# Tuning a minibinder against pyridoxine 5'-phosphate synthase

Near the end of the target chain, from bacterial pyridoxine 5'-phosphate synthase, a strand lies beside a short helix and its flanking loops. A 66-residue minibinder covers this surface, pairing its fourth strand with the target's.

Target sequence: MIELGVNIDHVATIRQARRTYEPDPVWAAVEAHLGGADGITVHLREDRRHIQDDDVRRLRDLTHIKLNLEMAATDEMVGIACGLKPEMAMLVPEGRHEITTEGGLDVVGQEAKLKLAVARLADAGIVTSVFIDAELPQVEAPARIGAKVCEIHTGP

Starting binder: GERDLYAVAVVRDPETGDYIIVFRDDETDELYALRIKAGYSATLELKDGNFRISDSDRDRIARALH

Modelled complex:
């Protein structure tokens, strides 16, 4: 059974747009958990457009809430994830070299890089998932890089 | 329960636009189909290089073949 996490990126988007300290995504995570959510999903972007490093650190300190970290498969982000130890890391595209024309992570085109990133995450005890297109080459590829979960999307 | 499957095709249903992922059972050679409504996604687990379909996911996967 796939466990769902409540995504709170939008809370951080509003805070950053206001250039204030509110609304606080960590507080939103506590409220979601009290409302019955098993976990929290956040995307720490390389450009820190919404979620910030401090947000994720504070979220990890909430030891009773499962954390799913959406992230690019870069050395910086893998290093952050390995220190943070989320229960799951979802590899998502952030740049045009990482994204397919359909909007998913290009696993086929980045297989060697992704295999190394997945291995580092797995060694840290992190379950790795990938967000991919509903196209046969991309659906076949997650097994070759050692991912344990994939989300197959049909976007646009 | 669970079945060890690998993907062999992805096709579009011409009447609905839905995506159909065709899987083959590694042991029986039977074919299974997962239908994903256009605009939606499906989350699947992998183990030992194969897709795993749990009983709770069964209603999204139908036997496509005889």
């Amino acid at each position: 059974m796939i466990e769902l996490g409540v995504n709170i990126d939008h809370v951080a988007t509003i805070r950053q747009a206001r250039r204030t300290y509110e609304p606080d995504p960590v507080w939103a995570a506590v409220e979601a958990h009290l409302g019955g959510a098993d976990g929290i999903t956040v995307h720490l972007r390389e450009d820190r457009r919404h979620i910030q490093d401090d947000d994720v650190r504070r979220l990890r300190d909430l030891t009773h809430i499962k954390l799913n970290l959406e992230m690019a498969a870069t050395d910086e982000m893998v290093g952050i994830a390995c220190g943070l130890k989320p229960e799951m890391a979802m590899l998502v595209p952030e740049g045009r070299h990482e994204i397919t024309t359909e909007g998913g992570l290009d696993v086929v085109g980045q297989e060697a890089k992704l295999k190394l990133a997945v291995a580092r995450l797995a060694d840290a005890g992190i379950v790795t998932s990938v967000f991919i297109d509903a196209e046969l080459p991309q659906v076949e590829a997650p097994a070759r890089i050692g991912a344990k979960v994939c989300e197959i999307h049909t976007g646009p | 329960g669970e079945r060890d499957l690998y993907a062999v095709a992805v096709v579009r249903d011409p009447e609905t636009g839905d995506y159909i992922i065709v899987f083959r059972d590694d042991e029986t050679d039977e074919l299974y189909a997962l239908r994903i409504k256009a605009g939606y996604s499906a989350t699947l687990e992998l183990k030992d290089g194969n897709f795993r379909i749990s009983d709770s996911d069964r209603d999204r996967i139908a036997r496509a073949l005889h």

All structures and changes in binding described here come from computation, not experiment. Each step is compared with the current lead, the best design so far. Substitutions are always in the binder; Met1, Ile2 and residues numbered above 66 belong to the target.

## Step 1: Ala7→Pro/Tyr40→Glu

What do a first-strand proline and a loop glutamate do?

Prediction: The effect is positive, making this the current lead. Pro7 rests against target Val139 and Glu140, which alanine only grazed, and Leu46 gains Pro142. Glu40 keeps tyrosine's backbone hydrogen bonds to Thr154. Fuller packing may explain the gain, though neither substitution is isolated.

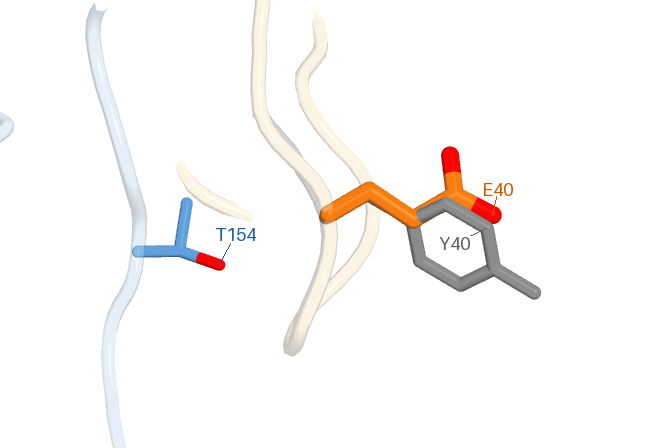
Tyr40→Glu beside Thr154, with the old side chain gray, the new orange and the target blue. Here and below, any dashes link polar atoms that lie close in one sampled model; the text follows the consensus of the predictions, so the two can differ.

## Step 2: Phe23→Met/Leu46→Met/Arg52→Lys

How do three conservative swaps fare?

Prediction: Their effect is negative. In its loop, Met46 retains most of leucine's contacts but loses target Val149, perhaps because an unbranched chain fits less snugly. Positions 23 and 52 make no lasting target contact before or after.

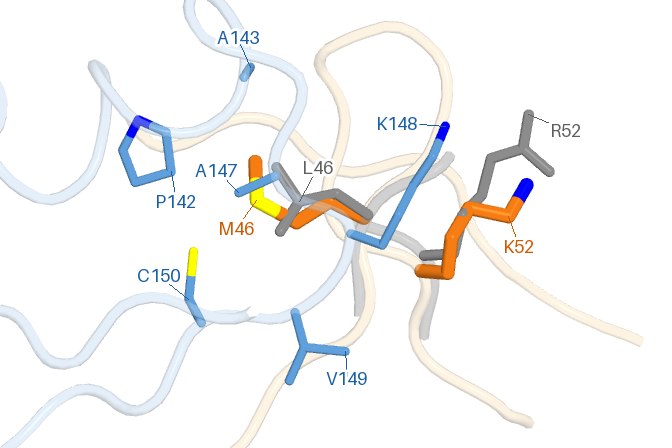
Leu46→Met/Arg52→Lys, with target Pro142, Ala143 and Ala147 through Cys150.

## Step 3: Ala42→Met/Asp57→Asn

What about a longer fourth-strand side chain and an uncharged helix residue?

Prediction: The effect is neutral, so the lead stays. Position 42 bonds to target Ile152 through its backbone, which methionine does as alanine did. Position 57 has no stable target contact either way.

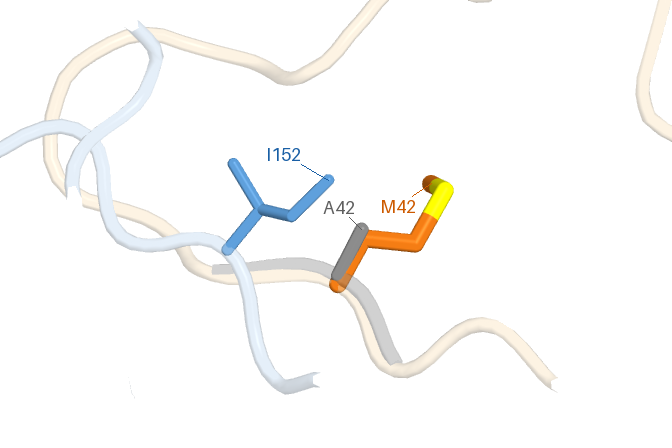
Ala42→Met beside target Ile152.

## Step 4: Lys37→Pro/Phe51→Tyr

Do a proline and a hydroxyl in the loops matter?

Prediction: Binding is essentially unchanged, and neither is kept. Tyr51 preserves phenylalanine's packing against target Val139 and Cys150, adding a hydrogen bond to Val139's backbone. Pro37 gains a backbone bond to Thr154. These additions leave the flat result unexplained.

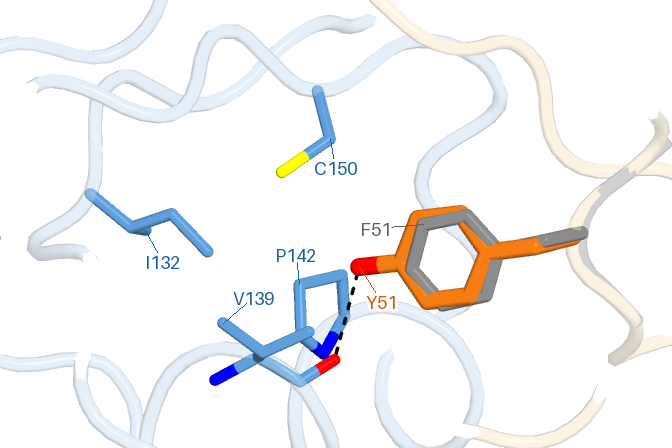
Phe51→Tyr among target Ile132, Val139, Pro142 and Cys150.

## Step 5: Ile21→Glu/Ser41→Tyr

What happens with a charge in the second strand and a ring in the fourth?

Prediction: The effect is strongly negative, with no reliable bound arrangement. Ile21 had covered target Ile152, while Ser41 hydrogen-bonded to Glu151 and lay against His153. Burying a charge or crowding serine's site could each be responsible.

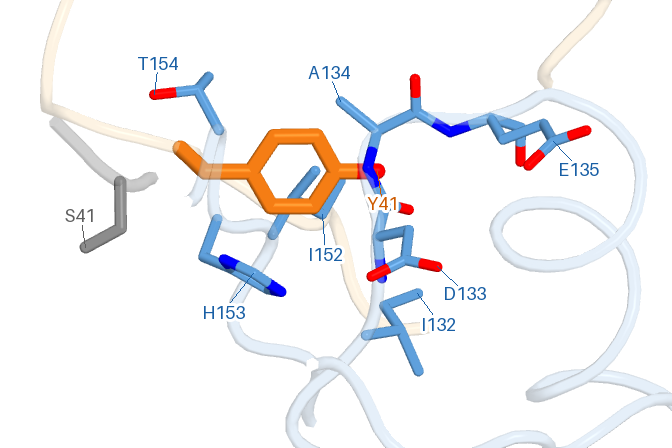
Ser41→Tyr laid onto the earlier pose, near target Ile132 through Glu135 and Ile152 through Thr154.

## Step 6: Val10→Asn/Glu45→Met

What if one strand turns more polar and another less so?

Prediction: The net effect is negative. Asn10 bonds to the backbone of target Leu136 but loses valine's contact with Ala134. Met45 reaches Met1 and Ile2, improving on glutamate's glancing contacts. Possibly hydrophobic Leu136 prefers a nonpolar neighbor.

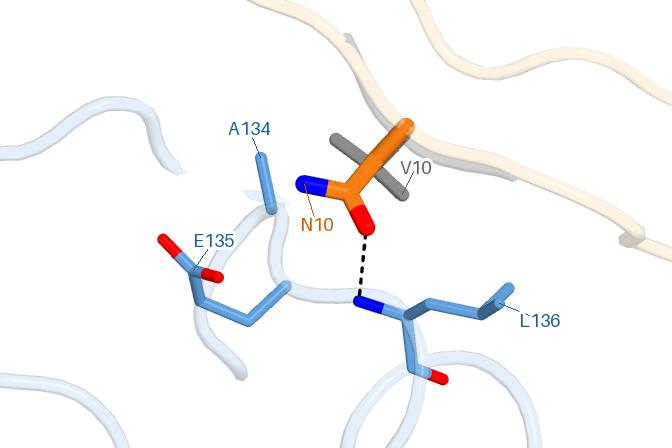
Val10→Asn with target Ala134, Glu135 and Leu136.

## Step 7: Gly39→Arg/Leu46→Met

How does methionine fare alongside a loop arginine?

Prediction: This pair has a negative effect. Arg39 keeps glycine's backbone bond to target Thr154 and adds a bond to Pro156's backbone. Met46 again loses Val149, and giving up glycine's flexibility may also cost something.

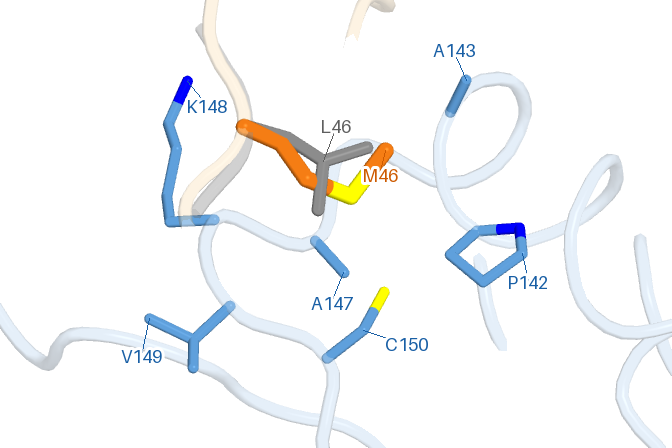
Leu46→Met with target Pro142, Ala143 and Ala147 through Cys150.

## Step 8: Ala38→Gly/Ser41→Glu

What comes of a looser loop and an acidic fourth strand?

Prediction: A strongly negative effect follows, and the placement becomes uncertain. Ala38 had only brushed target Thr154. Glu41 would put a negative charge beside Glu151, serine's hydrogen-bond partner, so repulsion or crowding is plausible.

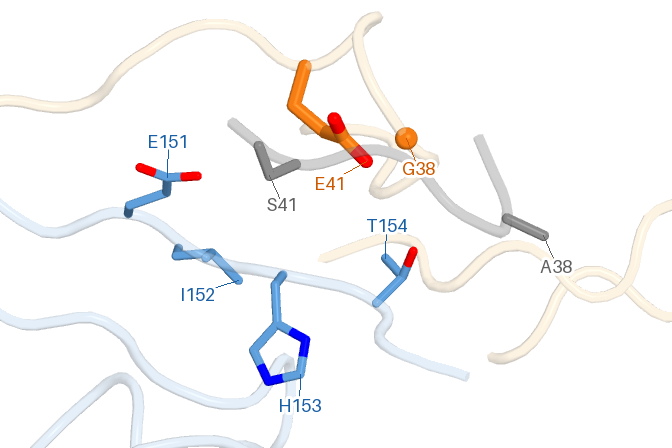
Ser41→Glu/Ala38→Gly laid onto the earlier pose, beside target Glu151 through Thr154.

## Step 9: Ala38→Pro/Asp57→Asn/Leu65→Pro

What do two loop prolines and a helix asparagine bring?

Prediction: The effect is positive, and all three enter the current lead. Pro38 skims target Thr154 as alanine did, positions 57 and 65 remain without steady contacts, and Ser56 newly meets Met1. The contacts explain little; proline may help by stiffening a loop.

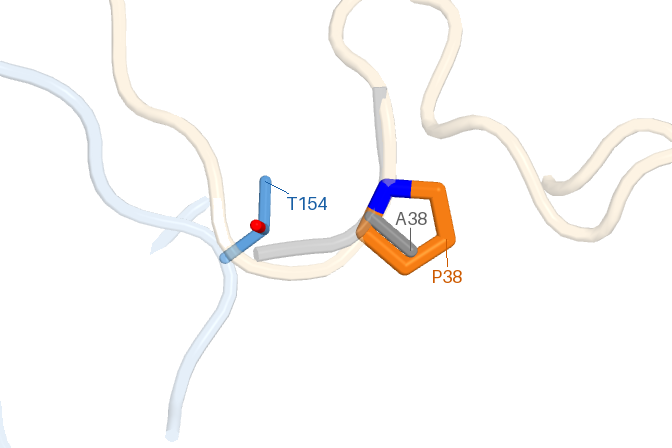
Ala38→Pro near target Thr154.

## Step 10: Tyr19→Thr/Ala42→Met/Leu46→Met

How does a smaller second-strand residue combine with two methionines?

Prediction: Together their effect is strongly negative. Tyrosine's ring lay across target Ala134 and Thr154, which threonine scarcely reaches, a likely cost. Met42 keeps its backbone bond, Met46 trades Val149 for Cys150, and Ser56 loses Met1.

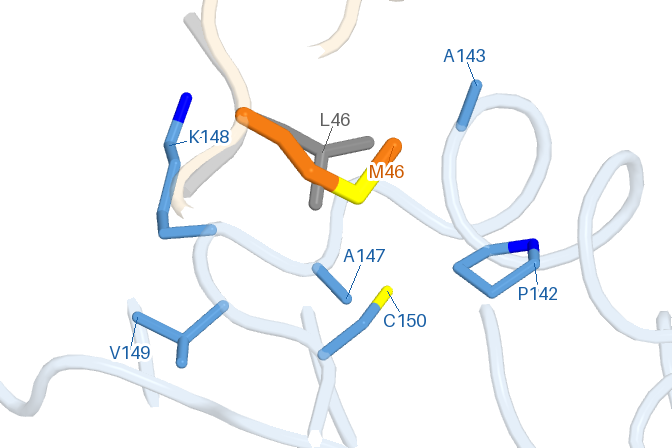
Leu46→Met amid target Pro142, Ala143 and Ala147 through Cys150.

## Step 11: Glu40→Asp/Ala42→Asp/Leu44→Ala

What do aspartates and an alanine do along the fourth strand and its preceding loop?

Prediction: The effect is strongly negative. Backbone bonds to target Thr154, Ile152 and Cys150 all survive, though Leu46 loses Pro142. Aspartate's poor fit to strands, its charge beside Ile152, or the missing leucine bulk could be responsible.

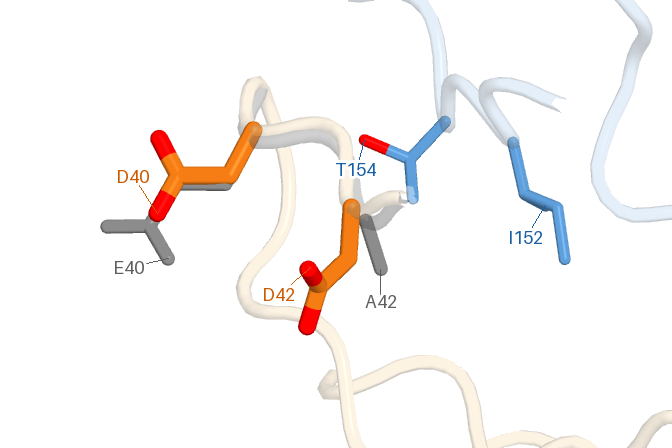
Glu40→Asp/Ala42→Asp with target Ile152 and Thr154.

## Step 12: Thr43→Trp/Phe51→Leu

What if the fourth strand gains a ring while a loop loses one?

Prediction: The exchange has a strongly negative effect. Trp43 packs against target Met90, Val149 and Glu151, where threonine had little contact. But Leu51 hardly reaches Val139 and Cys150, and Leu46 shifts from Val149 to Ala147. The ring at 51 may be hard to replace.

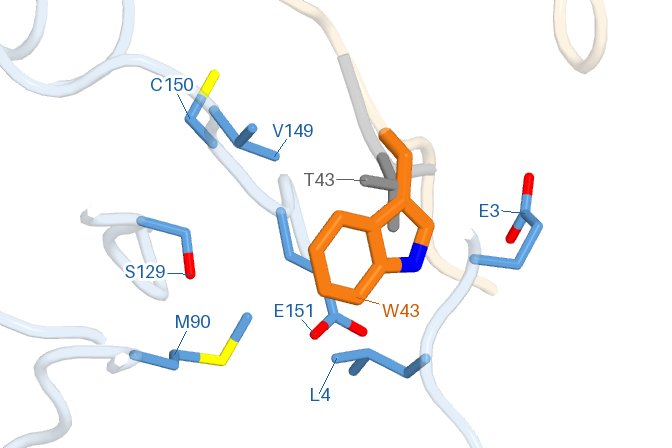
Thr43→Trp with target residues including Met90, Val149 and Glu151.

## Step 13: Gly39→Thr/Ser41→Asn/Glu45→Asp

How do three small polar replacements fare?

Prediction: Their effect is strongly negative. Asn41 still bonds to target Glu151, but Lys37, Thr39 and Glu40 lose backbone bonding to Thr154, while Pro38 gains it. Branched threonine may distort the loop. Shorter Asp45 also drops glutamate's bond to Ile2's backbone.

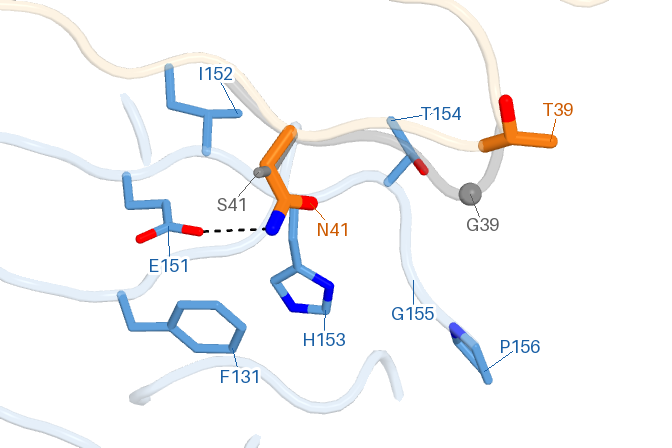
Ser41→Asn/Gly39→Thr with target Phe131 and Glu151 through Pro156.

## Step 14: Pro7→Ala/Pro38→Ala/Glu45→Gln

What follows when two prolines revert and a glutamate becomes an amide?

Prediction: The result is a negative effect. Ala7 loosens the packing on target Val139 and Glu140, Gln45 loses the Ile2 bond, and Lys37's bond to Thr154 disappears, although position 38's faint contact is unchanged. This fits useful prolines without isolating either.

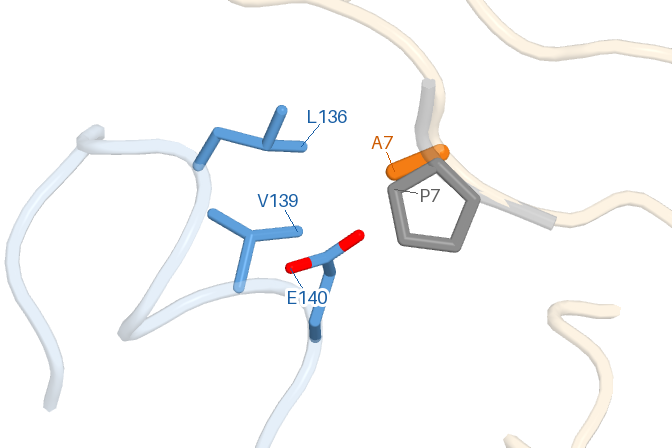
Pro7→Ala beside target Leu136, Val139 and Glu140.

## Step 15: Ala42→Met/Leu46→Met

What do the two methionines do by themselves?

Prediction: Their effect is negative. Met42 keeps its bond to target Ile152, while Met46 again swaps Val149 for Cys150. Since Met42 was part of a neutral pair in step 3, Met46 is the likelier cause. The milder loss than in step 10 implicates Tyr19→Thr there.

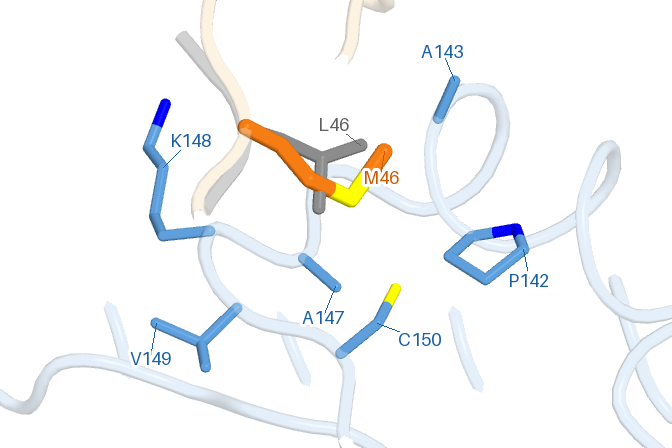
Leu46→Met near target Pro142, Ala143 and Ala147 through Cys150.

## Step 16: Ala9→Arg/Phe51→Tyr

How does tyrosine fare alongside a first-strand arginine?

Prediction: The effect is positive, giving a new current lead. Tyr51 again adds a bond to target Val139's backbone while preserving the ring's packing. Arg9, like alanine, only grazes Leu136. Because Tyr51 also appeared in neutral step 4, it cannot take sole credit.

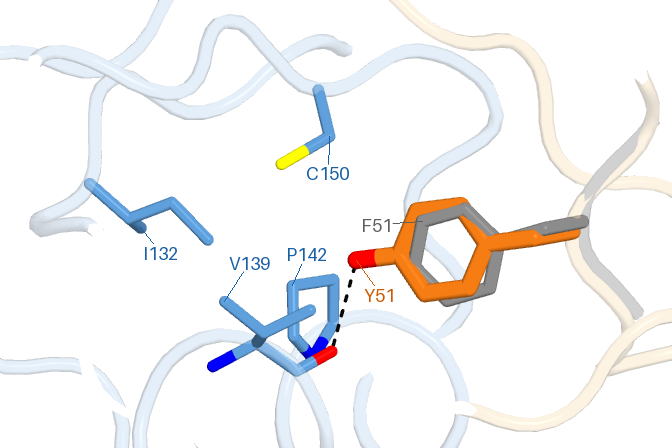
Phe51→Tyr with target Ile132, Val139, Pro142 and Cys150.

## Step 17: Val8→Trp/Ile36→Trp/Tyr51→Val

What about two strand tryptophans and a loop valine?

Prediction: The combined effect is strongly negative. Trp8 still only brushes target Leu136, and third-strand Trp36 adds Ala134 to isoleucine's contacts with Ile152 and Thr154. Val51 loses both tyrosine's packing and its hydrogen bond, echoing step 12.

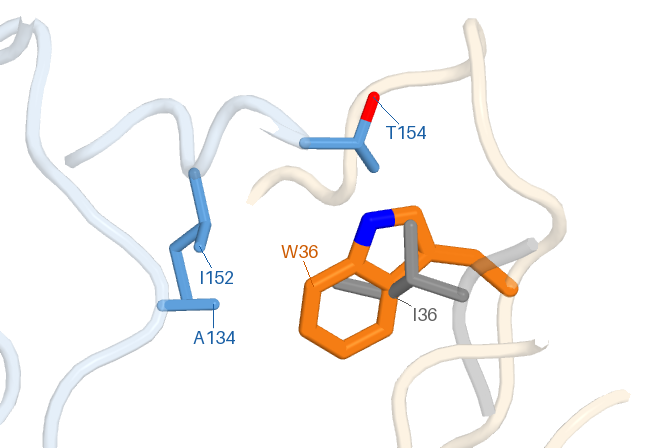
Ile36→Trp against target Ala134, Ile152 and Thr154.

## Step 18: Val10→Thr/Glu40→Val/Leu46→Lys

What happens when polar and nonpolar character is reshuffled?

Prediction: The effect is strongly negative. Thr10 gains contacts, including a bond to target Leu136's backbone, but Val40 loses the backbone-to-backbone bond with Thr154. Lys46 loses Val149 and brings charge into a largely nonpolar site, probably a poor match.

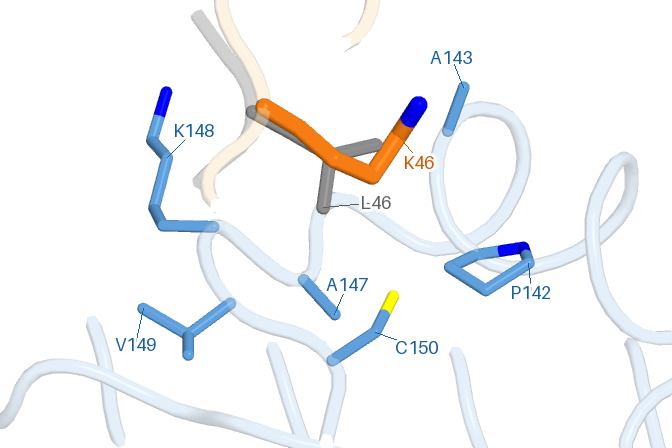
Leu46→Lys with target Pro142, Ala143 and Ala147 through Cys150.

## What this target wants

The best design comes from step 16 and carries Ala7→Pro/Ala9→Arg/Ala38→Pro/Tyr40→Glu/Phe51→Tyr/Asp57→Asn/Leu65→Pro. It is predicted to bind far better than the start, with a confidently modelled interface.

Final binder: GERDLYPVRVVRDPETGDYIIVFRDDETDELYALRIKPGESATLELKDGNYRISDSNRDRIARAPH

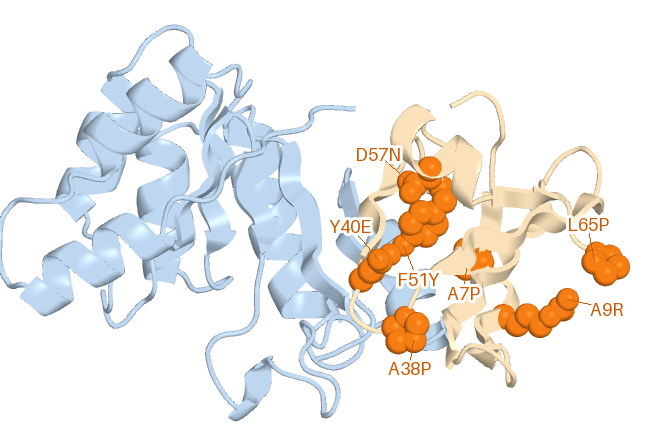
The final complex, with the target pale blue, the binder pale orange and changed side chains as orange spheres.

The predictions favor continuous backbone pairing, from binder positions 40, 42, 44 and 46 to target Thr154, Ile152, Cys150 and Lys148. Beside it, they favor flexible Gly39, small polar Ser41 against Glu151, and Glu45 reaching the target's N-terminus.

Packing completes the interface: branched Leu46 against Pro142, Ala143 and Val149, an aromatic ring at 51 against Val139 and Cys150, and Tyr19 across Ala134 and Thr154. Nonpolar Ile21 and Ile36 cover Ile152, while Pro7 and Val10 meet the target's helix.

Substitutions always came in groups, so individual preferences are inferences. Still, the predictions argue against shrinking 19 or 51, enlarging 39 or 41, putting methionine or lysine at 46, and placing acidic residues beside Ile152. Extra contacts elsewhere did not rescue designs with those changes.